Interviewer: The target is an ABATE domain-containing protein from Pseudonocardiales: MTSARGAEFVLLGGRPSLDIVATLGRRHTAAPVERVPDPESFARWLLAAGVLQEPAAVSDPQLLGARTLRESIYGAIRASMDARAADQAALDVVNSYARRPDLPPQLYDDGGALQVAPGEVGEPVAAALATIARDAVHLLGGPQARRIKRCDHPDCSTLFVDETQAARRRWCSMERCGNQIKVAGYRRRRPT

The starting minibinder has 92 residues: DEEKKEEFNELKKEFSKEHREFRKRRRENKRKHGGGKGSKKKYKKEDEKIRAEFFKIFKEKLEKMEKLRLELPDDDEITRSYLTMTHAAIND

Where do they meet?

Designer: The binder's second and third helices face a mostly helical site, around target residues Asp60 to Ser72 and Asp87 to Arg100. All structures and binding effects here are computed, and none is measured.

Interviewer: Each candidate edits the working design, the best binder so far. What about lysine in place of Phe55 and tyrosine in place of Leu83?

Designer: Predicted binding is greatly reduced. Phe55 lay against target Asp60, Pro61 and Leu64, and Leu83 against target Glu71 and Ala90. Now the binder cannot be placed reliably. Added charge or added bulk could be responsible.

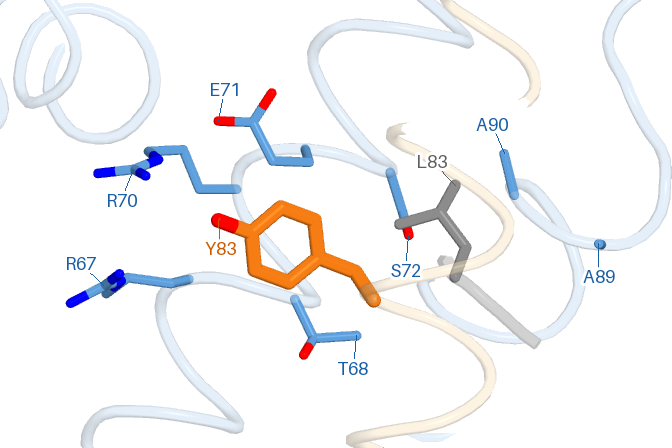
Tyrosine in place of Leu83 near target Glu71 and Ala90, with the old side chain gray, the new orange and target residues blue. Dashes in these pictures mark polar contacts in a single prediction; the text counts only contacts that most of the models share.

Interviewer: Methionine in place of Arg80, with tyrosine in place of Thr86?

Designer: Predicted affinity is far lower, and no dependable arrangement emerges. Methionine cannot keep Arg80's salt bridge to target Asp87, and tyrosine may be too large where Thr86 hydrogen-bonded to target Thr68.

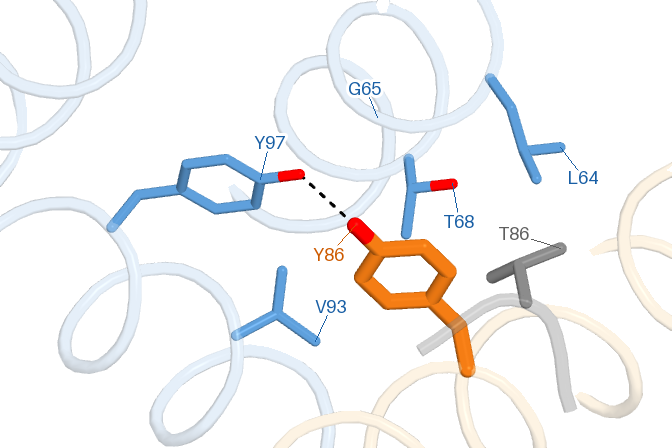
Tyrosine in place of Thr86, near target Leu64 and Thr68.

Interviewer: Tryptophan in place of Arg80, and glutamate in place of Asn91?

Designer: The modelled interaction gets much weaker. Tryptophan rests on target Asp87 and Ala89 without the salt bridge. Glutamate only grazes target Ser96, whereas Asn91 hydrogen-bonded to target Arg100. Either polar loss could matter.

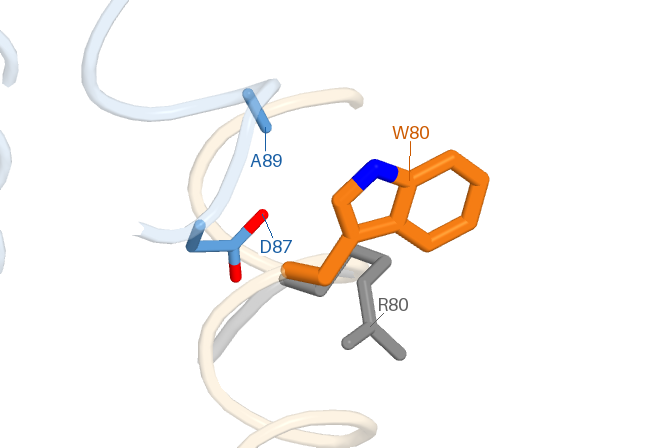
Tryptophan in place of Arg80, beside target Asp87 and Ala89.

Interviewer: What about lysine in place of Leu62, with methionine in place of Arg80?

Designer: That is far inferior by the score, with no trustworthy placement. Leu62 only brushed target Leu64, but a charge there may be unwelcome. Every candidate lacking Arg80 fares badly, which suggests it matters, though it never changes alone.

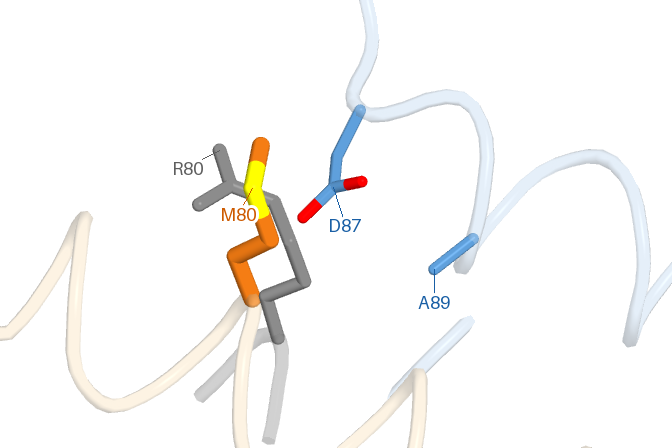
Methionine in place of Arg80, near target Asp87 and Ala89.

Interviewer: Glutamate in place of Asp47, and valine in place of Ile90?

Designer: Predicted binding is improved, and both edits enter the working design. Neither residue at 47 holds a target contact. Valine touches target Leu64 and Gly65 as isoleucine did. A smaller side chain may fit more comfortably, but the contacts don't establish which edit helps.

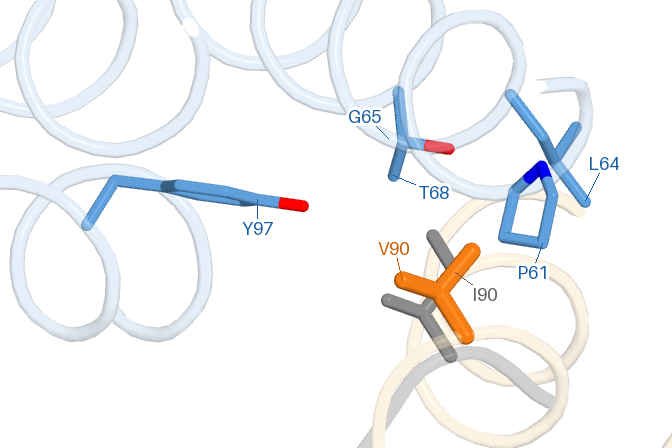
Valine in place of Ile90, by target Leu64 and Gly65.

Interviewer: Tryptophan in place of Tyr82?

Designer: Predicted binding is essentially unchanged. Tyrosine, on the third helix, had no stable contact, while the larger ring reaches target Thr68 and Glu71. That extra contact brings no evident benefit, so Tyr82 stays.

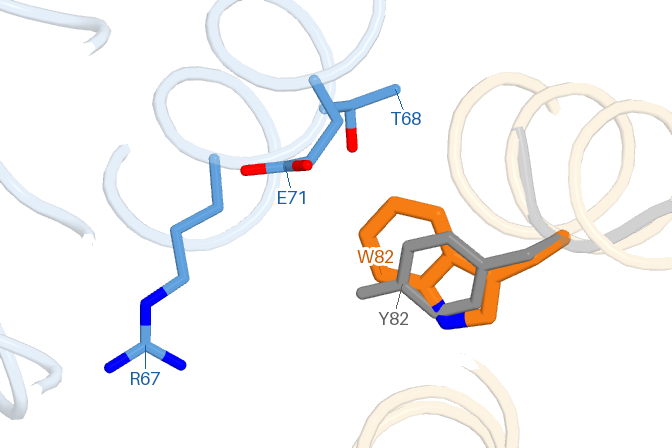
Tryptophan in place of Tyr82, beside target Thr68 and Glu71.

Interviewer: Serine in place of both Arg69 and Thr86?

Designer: The candidate is about level by the score and isn't kept. Ser69 gives up arginine's salt bridge to target Glu71, while Ser86 preserves the hydrogen bond to target Thr68. Both edits could be neutral, or they could cancel.

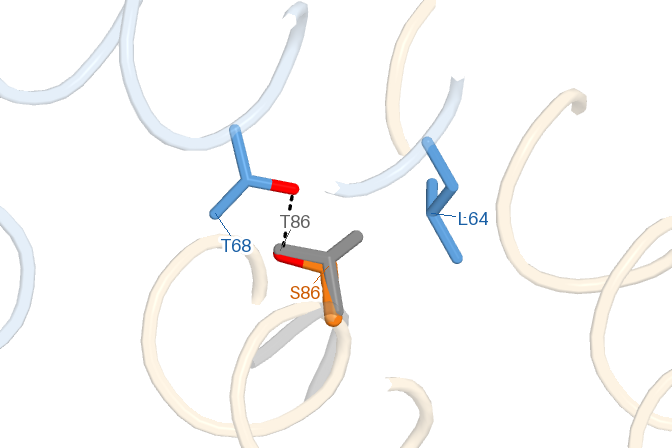
Serine in place of Thr86, near target Leu64 and Thr68.

Interviewer: Phenylalanine in place of Leu62, with valine in place of Leu83?

Designer: Predicted affinity is lower. Phenylalanine gains packing against target Leu64 and Arg67, but binder Phe55 loses target Asp60 and Leu64. Valine touches target Val93 instead of leucine's partners Glu71, Ser72 and Ala90. The ring may displace Phe55, or valine may be too short.

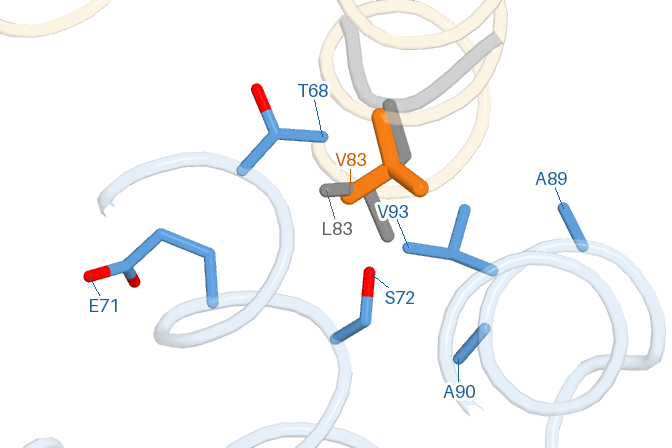
Valine in place of Leu83, among target Glu71, Ser72, Ala90 and Val93.

Interviewer: How does tyrosine in place of Glu66 fare?

Designer: The modelled interaction gets weaker. In the working design, this second-helix glutamate forms a salt bridge with target Arg70, despite the like charge of target Glu34 nearby. Tyrosine hydrogen-bonds to both, but binder Thr86 loses its bond to target Thr68. The new bonds apparently don't repay those lost.

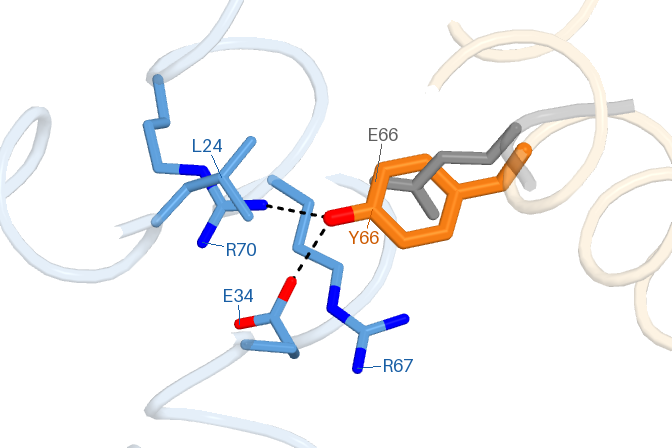
Tyrosine in place of Glu66, near target Glu34 and Arg70.

Interviewer: Tyrosine in place of His87, and phenylalanine in place of Val90?

Designer: Predicted binding is sharply reduced. Tyrosine keeps histidine's contact with target Val93 and adds Asp92, while phenylalanine keeps target Leu64 but loses Gly65. Such modest shifts hardly explain the drop, though two bulkier side chains may crowd the third helix's binding face.

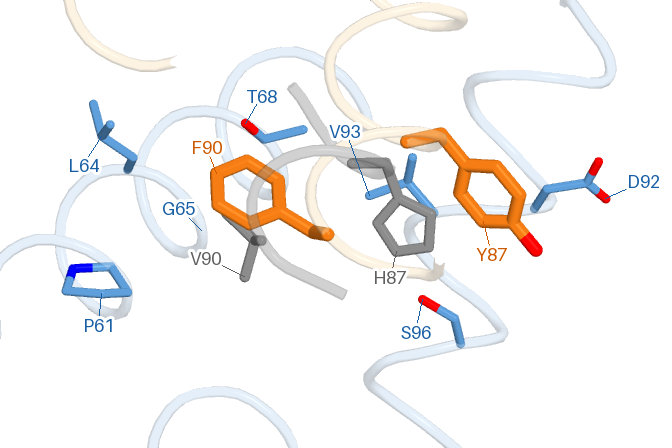
Tyrosine in place of His87 and phenylalanine in place of Val90, near target Leu64, Gly65, Asp92 and Val93.

Interviewer: And serine in place of Thr86 by itself?

Designer: Predicted affinity is higher, so Ser86 joins the working design. It retains the packing and hydrogen bond with target Thr68 but drops threonine's contact with target Leu64, and binder Val90 leaves target Gly65. Shedding a methyl group while keeping the hydroxyl plausibly eases a tight fit.

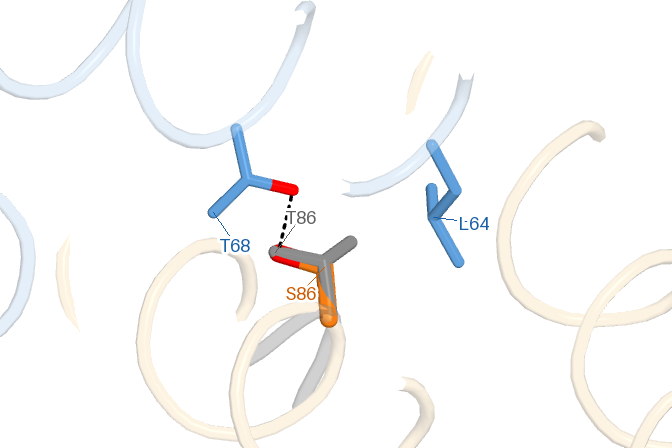
Serine in place of Thr86, beside target Leu64 and Thr68.

Interviewer: Lysine in place of Arg20, with alanine in place of Gly35?

Designer: The modelled interaction stays about the same, and neither is adopted. These positions, in the first helix and a loop, have no lasting target contact before or after.

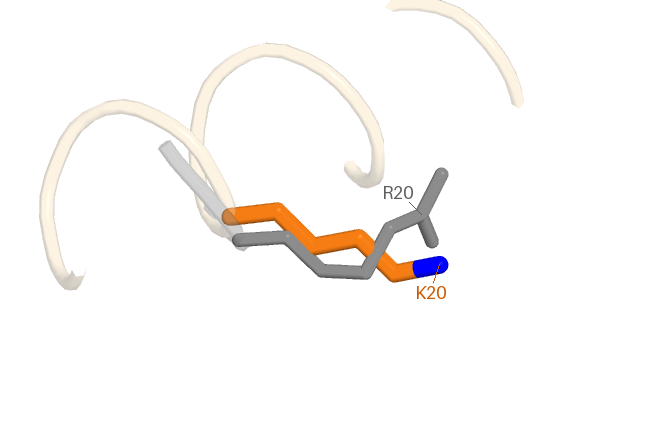
Lysine in place of Arg20, with no target residue close enough to draw.

Interviewer: Glutamine in place of Leu83, and isoleucine in place of Ser86?

Designer: By the score this is far inferior, and the binder's position becomes uncertain. Glutamine puts a polar group where leucine nestled against target Glu71, Ser72 and Ala90. Isoleucine adds bulk and has no hydroxyl for target Thr68. Either might disrupt the interface.

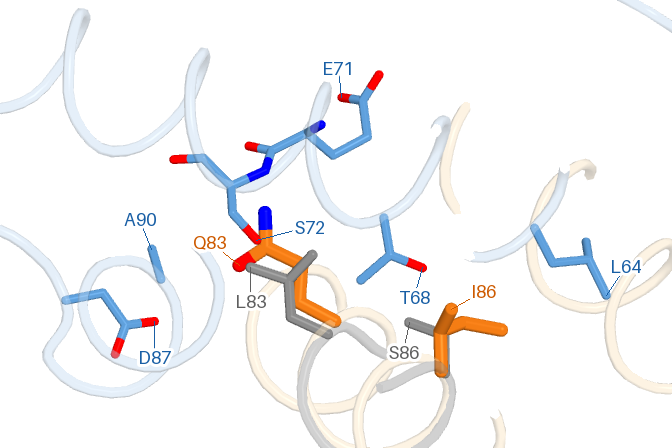
Glutamine in place of Leu83 and isoleucine in place of Ser86, near target Thr68, Glu71, Ser72 and Ala90.

Interviewer: Serine in place of Arg69, with lysine in place of Asp74?

Designer: Predicted binding is reduced. The salt bridge to target Glu71 disappears, as does the faint touch of loop residue Asp74 on target His28. A cost for losing Arg69 would also explain why Ser86 brought no gain alongside Ser69, although Lys74 may contribute here.

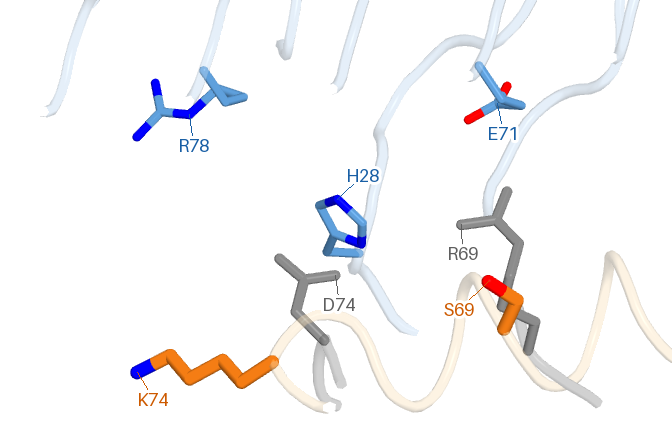
Serine in place of Arg69 and lysine in place of Asp74, near target His28, Glu71 and Arg78.

Interviewer: Alanine in place of Lys45, and tryptophan in place of Tyr82?

Designer: Predicted affinity is about unchanged, so neither is kept. Position 45 has no steady partner either way. Tyrosine skimmed target Leu64, and tryptophan again reaches target Thr68 and Glu71 without apparent benefit.

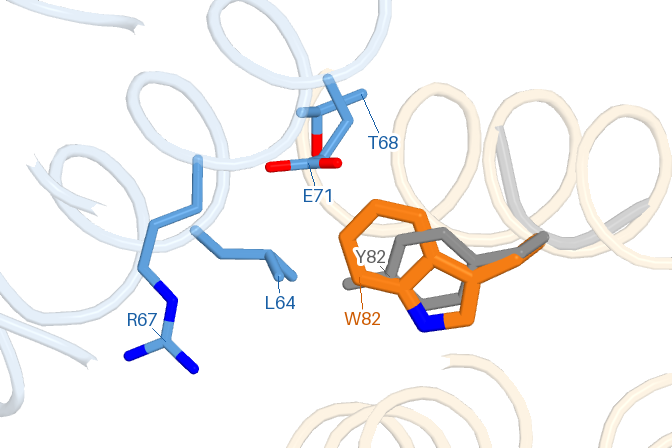
Tryptophan in place of Tyr82, near target Leu64, Thr68 and Glu71.

Interviewer: Which design is best overall?

Designer: The one with glutamate in place of Asp47, serine in place of Thr86 and valine in place of Ile90. Its predicted binding is greatly improved over the start: DEEKKEEFNELKKEFSKEHREFRKRRRENKRKHGGGKGSKKKYKKEEEKIRAEFFKIFKEKLEKMEKLRLELPDDDEITRSYLTMSHAAVND

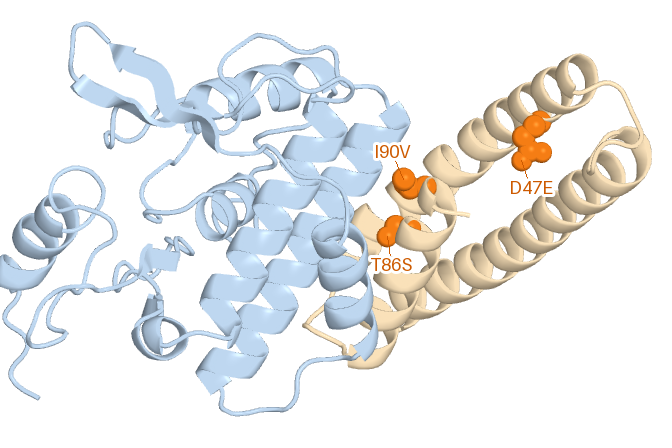
The final complex, with the target pale blue, the binder pale orange and side chains that differ from the start as orange spheres.

Interviewer: What does this target want from a binder?

Designer: The predictions favor compact side chains at two third-helix positions: a small hydroxyl at 86 for target Thr68 and, less certainly, a small hydrophobic group at 90 for target Leu64. They also favor glutamate over tyrosine at 66.

Paired edits suggest keeping Phe55 against target Pro61 and Leu64, Leu83 against target Ala90, and His87 against target Val93. They likewise support Arg69, Arg80 and Asn91 as polar partners for target Glu71, Asp87 and Arg100, respectively. Avoid stripping those partners, replacing the leucine at 83, or adding bulk at 86, 87 and 90. Extra contact alone, as at 82, need not improve predicted binding.